Biochemist: The target is an HTH marR-type domain-containing protein from Actinomycetota.

Target sequence: MTTDKGWLSDAEQQAWRTHLDVSRLLMYQLERDLQPFGLTNYDYEILVNLSESPERRVRMSELADRTRQSKSRLSHQITRMEKAGLVRRESCESDKRGLFAVLTDQGWETMRGVAPHHVASVRRHFIDLLSPQALEEVQKSLATVAEHLHAVHDR

Starting minibinder: SLEGMTPKELAKYLEKELEKAVKAARKNKKNGGDPELEEEIAEEVMELYLQLYGVTAAARKAGDEALAEKTFNKANKLAQEFLEIEQQ

The two are predicted to dock like this:
């Protein structure tokens, strides 16, 4: 037991620092592995979100919420992806002020081509390093933290 | 000009340019890896990949499944070759 409630114990500090290192290094490595395809991690997340949505389209406001991005950052990202031919904006028929992000046919083929390489990267740098039991514990532990953080951000 | 090309002609052109870029990457790596040249080649490779997936989509929309599959598989093969060079 720690004798000082304000400070992390040695074990708590090791866990916290390991989490920070993994978070930074894994995101950096996944970004590097996507670079030859001209995609950032955020670009890939957009492609996945659209590909899994009905008609491969999502309202811009909803997409910003799903990806935890500001509306301005998402708008800038969509503009770049639109210039690359991966997505397009589409006006909402029922709400002329609303916009959808829509996955193009080129965006779909790009996602299909990149996805196996991205999955292989996630396996090499994270999934395959852990036993099935360890992966289960990671999911349970992170879900607890995620639930708390969702409650905090919803306030 | 690329404006007058059929999808098949464009695919052949882009595949050839991507092969050249991958070959240039391999040569640069053997020559010590000039970082400025590495960046230039990587940018070209990224643009060529995106365009090849565009041709794939166009071929599939036109019902030319054979061209679509050939172009898709070629792009993926060259992507894998480029990744292997970058990891050396």
């Amino acid at each position: 037991m720690t004798t000082d409630k304000g400070w992390l114990s040695d074990a708590e500090q090791q866990a916290w620092r390991t989490h920070l290192d993994v978070s930074r290094l894994l995101m950096y490595q996944l970004e590097r592995d996507l670079q030859p395809f001209g995609l950032t991690n955020y670009d890939y997340e957009i492609l996945v979100n659209l590909s899994e949505s009905p008609e491969r389209r999502v309202r811009m406001s909803e997409l910003a919420d799903r990806t935890r991005q500001s509306k301005s950052r998402l708008s800038h990202q969509i503009t770049r992806m639109e210039k690359a031919g991966l997505v397009r904006r589409e006006s909402c028929e029922s709400d002329k002020r609303g916009l959808f992000a829509v996955l193009t046919d080129q965006g779909w083929e790009t996602m299909r081509g990149v996805a196996p390489h991205h999955v292989a990267s996630v396996r090499r740098h994270f999934i395959d390093l852990l036993s099935p039991q360890a992966l289960e514990e990671v999911q349970k532990s992170l879900a607890t933290v995620a639930e708390h953080l969702h409650a905090v951000h919803d306030r | 000009s690329l404006e007058g090309m059929t999808p098949k002609e464009l695919a052949k052109y882009l595949e050839k340019e991507l092969e050249k870029a991958v070959k240039a990457a391999r040569k640069n790596k053997k020559n010590g890896g000039d970082p400025e040249l590495e960046e230039e080649i990587a940018e070209e490779v990224m643009e060529l990949y995106l365009q090849l997936y565009g041709v794939t989509a166009a071929a599939r929309k036109a019902g030319d499944e054979a061209l679509a599959e050939k172009t898709f598989n070629k792009a993926n093969k060259l992507a894998q070759e480029f990744l292997e060079i970058e990891q050396q």

All structures and binding outcomes here are predicted from modeled complexes, not measured.

Binder G54, in helix 2, only grazes target Q106. Is the G54L mutant predicted to outperform the start at binding?

Structural biologist: No, it underperforms badly, with no reliable bound pose. Leucine probably needs more room than this spot offers.

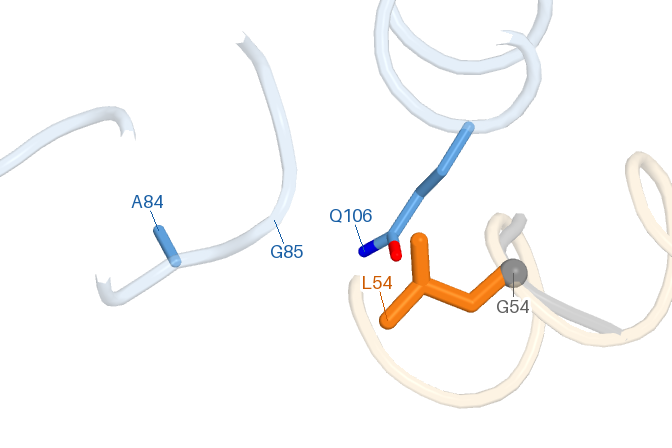
G54L overlaid on the earlier pose near target Q106, with the old residue gray, the new one orange and target residues blue. Throughout, dashed lines are the polar contacts of just the one model drawn; some don't hold up in repeat predictions, and the text doesn't count them.

Biochemist: Binder L50, in helix 2, makes a backbone hydrogen bond to target Q106. Does L50H do anything to predicted binding?

Structural biologist: Not really, it's neutral. Histidine keeps that bond and adds one to the backbone of target F37, perhaps offset by the cost of burying a polar ring. Leucine stays.

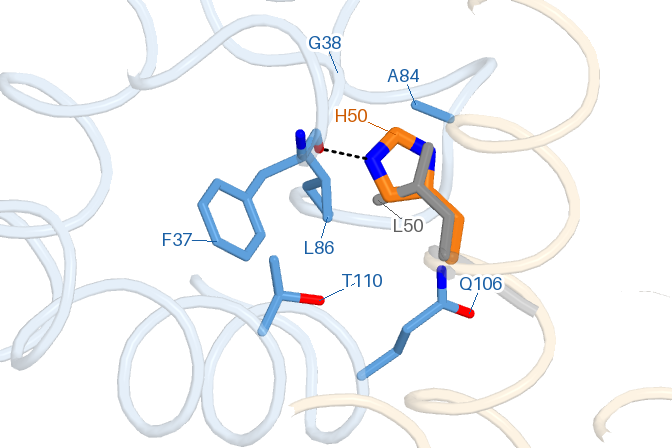
L50H among target F37, Q106 and T110.

Biochemist: Binder T56, in helix 2, rests against target E109. Up, down or flat: how does T56Y affect modeled binding?

Structural biologist: Down, sharply. No convincing complex forms, which suggests that tyrosine's ring is too bulky here.

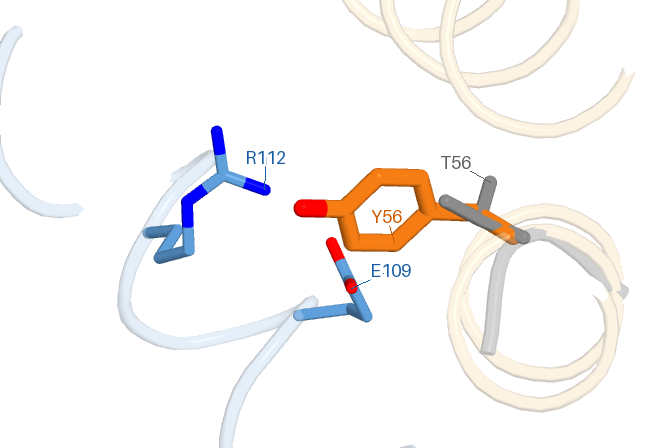
T56Y overlaid on the earlier pose near target E109 and R112.

Biochemist: Binder R60, in helix 2, forms a salt bridge with target E109, close to the target's positive R112. Would R60L be a predicted gain or loss?

Structural biologist: A large loss, leaving the binder's placement uncertain. Leucine cannot pair with glutamate's charge, which likely matters more than relieving repulsion between the arginines.

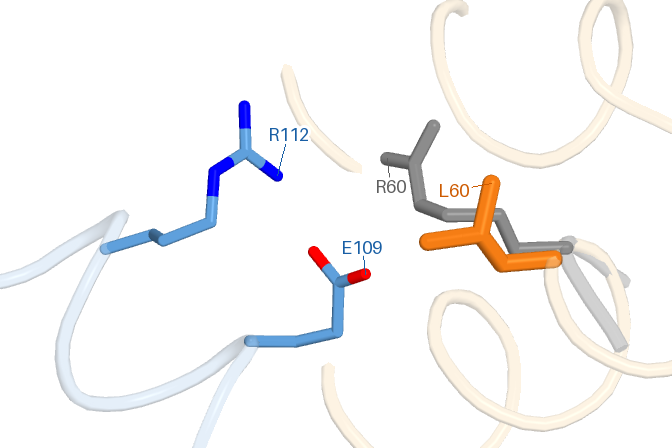
R60L overlaid on the earlier pose near target E109 and R112.

Biochemist: R60P/N76D replaces that same arginine along with binder N76, in helix 3, which skims target G113 and H117. Is this mutant expected to outperform the start?

Structural biologist: No, it does far worse and has no dependable pose. Proline removes the salt bridge and may disrupt the helix, but its effect can't be separated from the aspartate's.

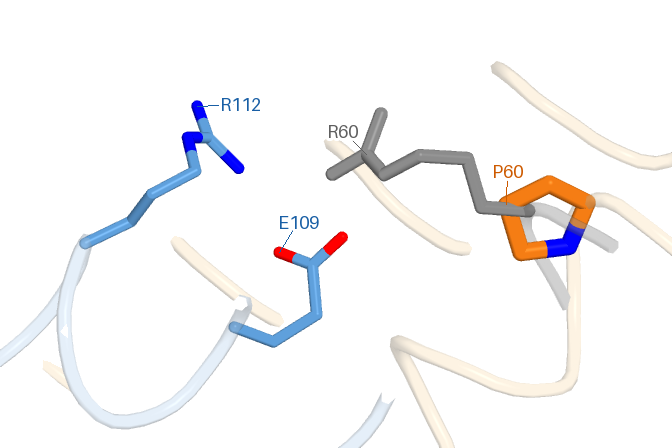
R60P overlaid on the earlier pose near target E109 and R112.

Biochemist: L50I/F72V changes the leucine bonded to target Q106 and binder F72, in helix 3, which lies against target R112 and G113. Does it alter computed binding at all?

Structural biologist: Yes, it greatly weakens predicted binding, and no clear docking emerges. Both new side chains branch near the backbone, which helices tend to disfavor, and valine lacks phenylalanine's reach. Either swap could be responsible.

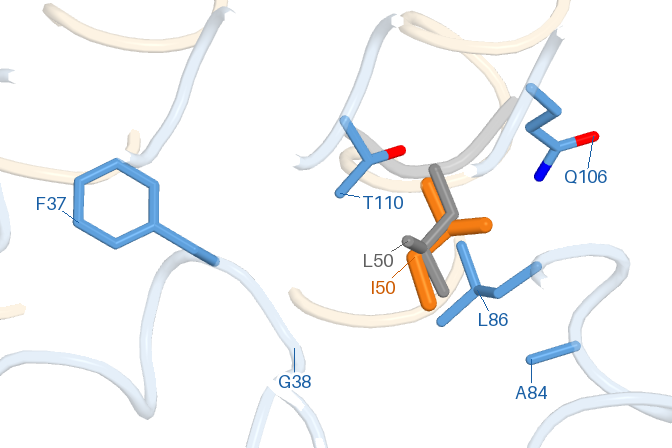
L50I among target F37, Q106 and T110.

Biochemist: Y49R/F72H swaps that phenylalanine and binder Y49, in helix 2, which sits against target P36 and F37. Is predicted binding up, down or flat?

Structural biologist: Far down, with no trustworthy pose. Arginine may suit that nonpolar patch poorly, and histidine is more polar than phenylalanine, but neither effect is isolated.

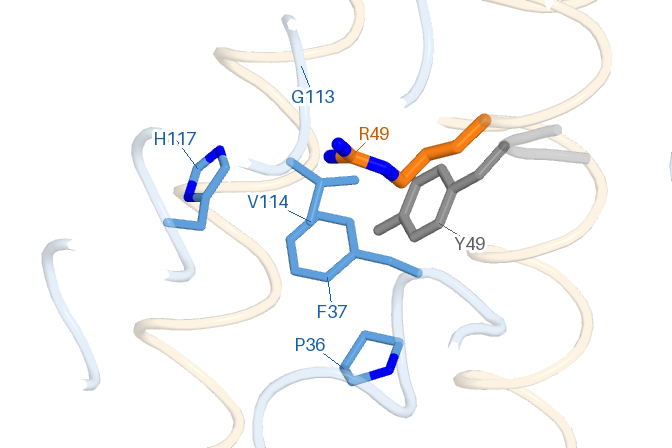
Y49R near target P36, F37 and V114.

Biochemist: Binder E86, in helix 3, has no consistent target contact. Would E86W be a gain or a loss for modeled binding?

Structural biologist: A gain, making this the best design so far. W86 lies against target R32, Q35 and P36, with backbone-involving hydrogen bonds to R32. The large indole probably covers surface that glutamate leaves unused. Binder Q87 also gains hydrogen bonds to target D33 and R124, though binder R60 and L83 lose some packing.

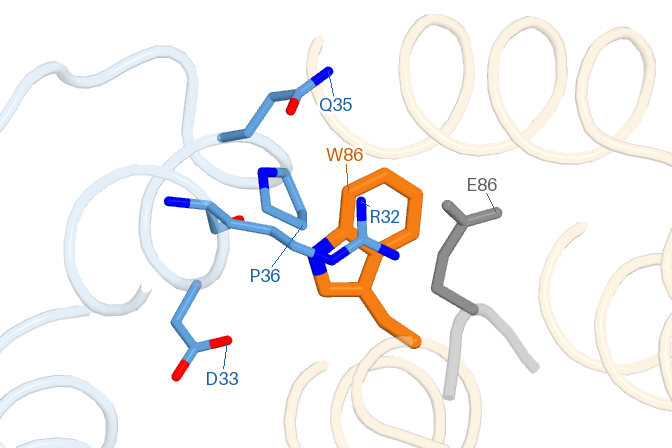
E86W beside target R32, Q35 and P36.

Biochemist: With W86 carried forward, does Q87D, replacing that helix 3 partner of target D33 and R124, do anything to predicted binding?

Structural biologist: Not really. Aspartate forms a salt bridge with target R124 but sits near the negative D33, so attraction and repulsion plausibly cancel. Glutamine stays.

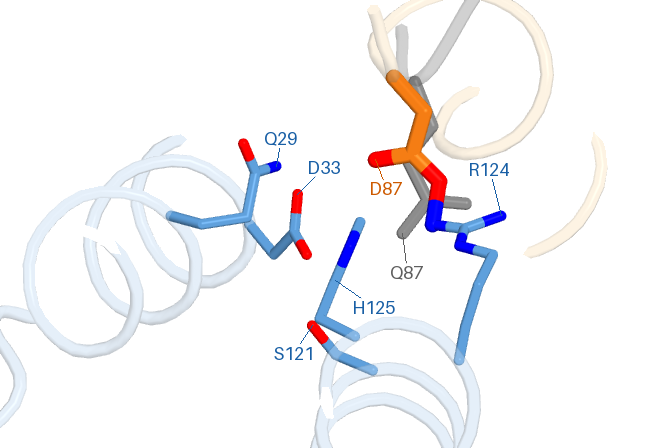
Q87D near target D33 and R124.

Biochemist: Binder Y53, in helix 2, presses against target E109, T110 and G113. Up, down or flat for Y53T in the predictions?

Structural biologist: Up, by a lot, and the swap is kept. Threonine still contacts target E109 and T110, and now hydrogen-bonds to T110. Its smaller size may let the helix settle closer, since binder Y49 now reaches target V114, and binder A57 reaches target Q106.

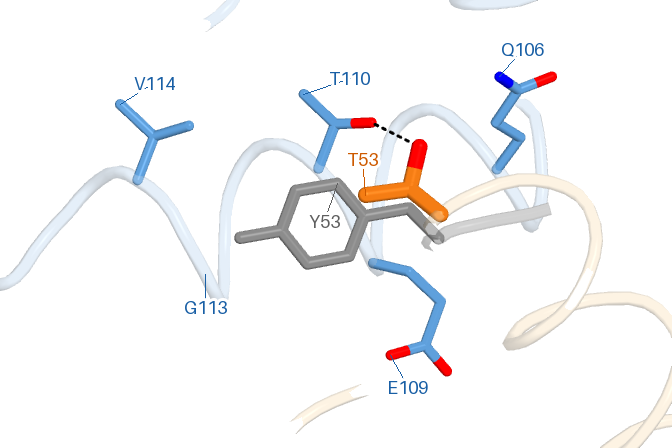
Y53T beside target E109, T110 and G113.

Biochemist: In this design, binder E39, in helix 2, hydrogen-bonds to target Q35. Would E39G be a predicted gain or loss?

Structural biologist: Neither one. The contact disappears, so it probably contributes little, as is common when water can substitute. Glutamate stays.

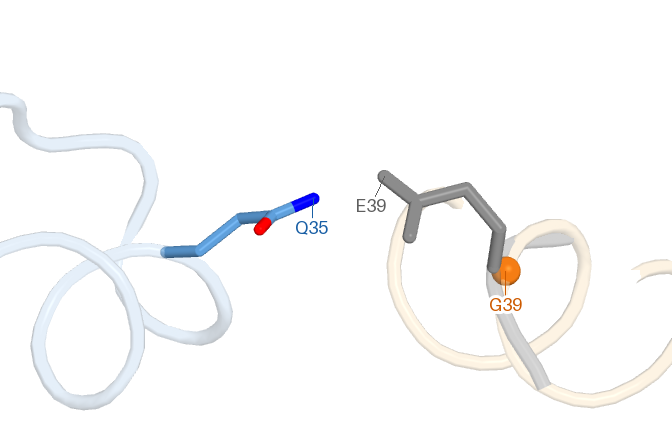
E39G near target Q35.

Biochemist: E39D/W86Q shortens that glutamate and replaces the tryptophan covering target R32, Q35 and P36. Is it predicted to outperform the best design so far?

Structural biologist: No, it underperforms. Neither new residue holds a steady contact, and the salt bridge from binder E38 to target R32 goes too. Since glycine is tolerated at binder position 39, losing tryptophan is the likelier cause.

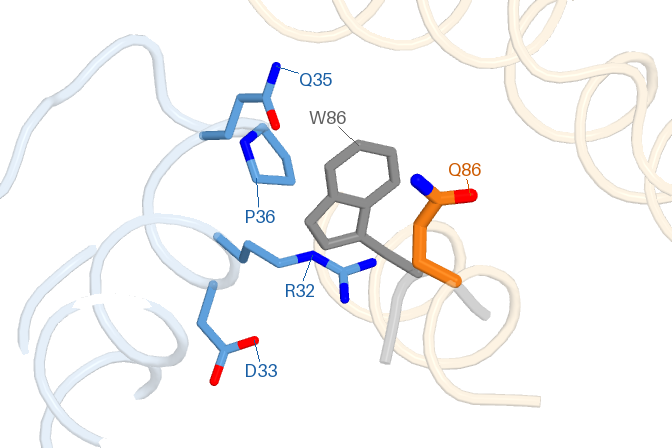
W86Q near target R32, Q35 and P36.

Biochemist: Binder A57, in helix 2, nestles against target D105 and Q106, while binder F72 meets target R112 and G113. Does A57T/F72Y change modeled binding?

Structural biologist: Yes, it is predicted to weaken it greatly. Both positions keep their partners, and tyrosine adds a hydrogen bond to the backbone of target R112. Binder T53 trades packing against target E109 for a hydrogen bond to Q106. Crowding is possible, but the contacts don't explain so large a drop.

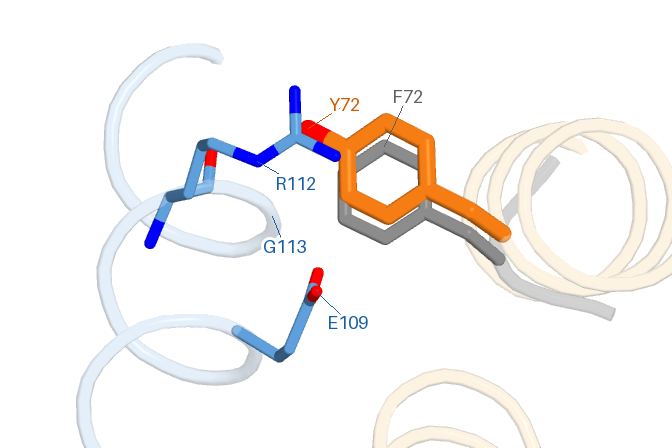
F72Y beside target R112 and G113.

Biochemist: Binder M46, in helix 2, now touches target G38. Does M46L send predicted binding up, down or leave it flat?

Structural biologist: Down, steeply, although leucine touches both target F37 and G38. The contacts offer no clear reason; its branched shape may fit less easily than flexible methionine.

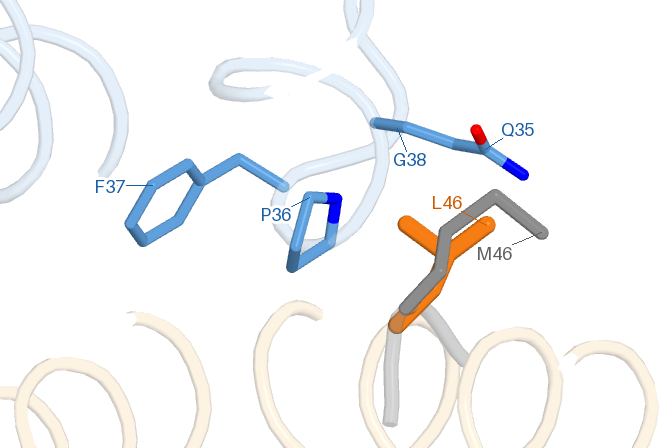
M46L beside target F37 and G38.

Biochemist: V45F/M46S replaces that methionine and its helix 2 neighbor V45, which just brushes target P36. Is that a computed gain or loss?

Structural biologist: A gain, and both swaps are kept. Binder F45 rests on target P36, while binder S46 contacts target P36 and F37 and makes a backbone-to-backbone hydrogen bond with P36. Binder N76 also gains a hydrogen bond to target H117. Serine may allow a closer approach while the aromatic ring covers the proline, but neither can be credited alone.

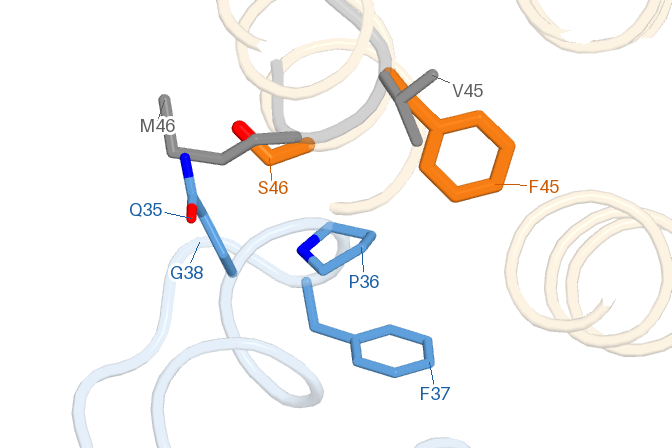
V45F/M46S beside target P36 and F37.

Biochemist: Binder Q80, in helix 3, hydrogen-bonds to target H117. Is Q80E predicted to outperform the best design so far?

Structural biologist: No, they perform alike. Glutamate makes only glancing contact with that histidine, suggesting the bond is dispensable. Glutamine stays.

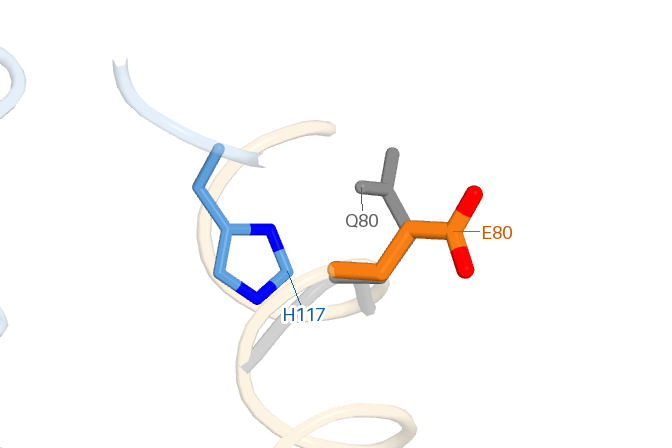
Q80E near target H117.

Biochemist: Which design comes out best overall?

Structural biologist: The one carrying V45F/M46S/Y53T/E86W. It is predicted to bind far better than the start, with a confidently modeled interface.

Its sequence: SLEGMTPKELAKYLEKELEKAVKAARKNKKNGGDPELEEEIAEEFSELYLQLTGVTAAARKAGDEALAEKTFNKANKLAQEFLEIWQQ

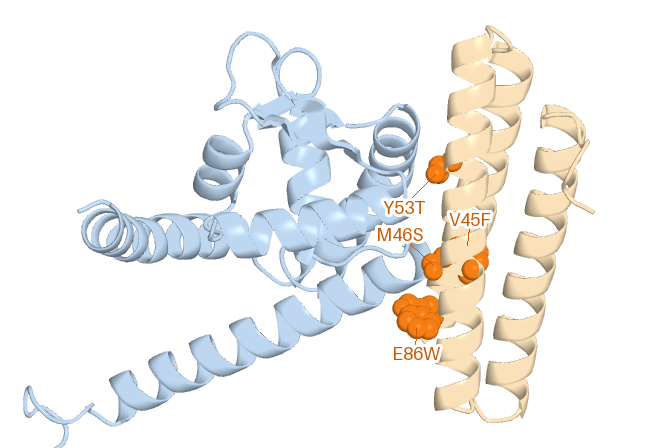
The whole final complex, with the target pale blue, the binder pale orange and side chains that differ from the start as orange spheres.

Biochemist: What does this target want from a binder?

Structural biologist: The predictions favor binder helices 2 and 3 covering two target patches. Around target R32 to F37, they favor aromatic and nonpolar side chains: binder W86, supported by Y49, F82 and L83, plus F45 paired with a small S46.

Along target D105 to G113, they favor compact binder residues: threonine at 53, hydrogen-bonding to target T110, with G54, T56 and probably A57 left small. Binder R60 supplies a positive partner for target E109, and binder F72 lies over target R112 and G113, although the evidence for keeping F72 comes only from double mutants.

The predictions argue against bulk at binder positions 54 and 56, leucine at 46, and giving up R60 or W86. The swaps that rearrange polar contacts at binder positions 39, 50, 80 and 87 change little on their own, so fit appears to matter more than an extra hydrogen bond.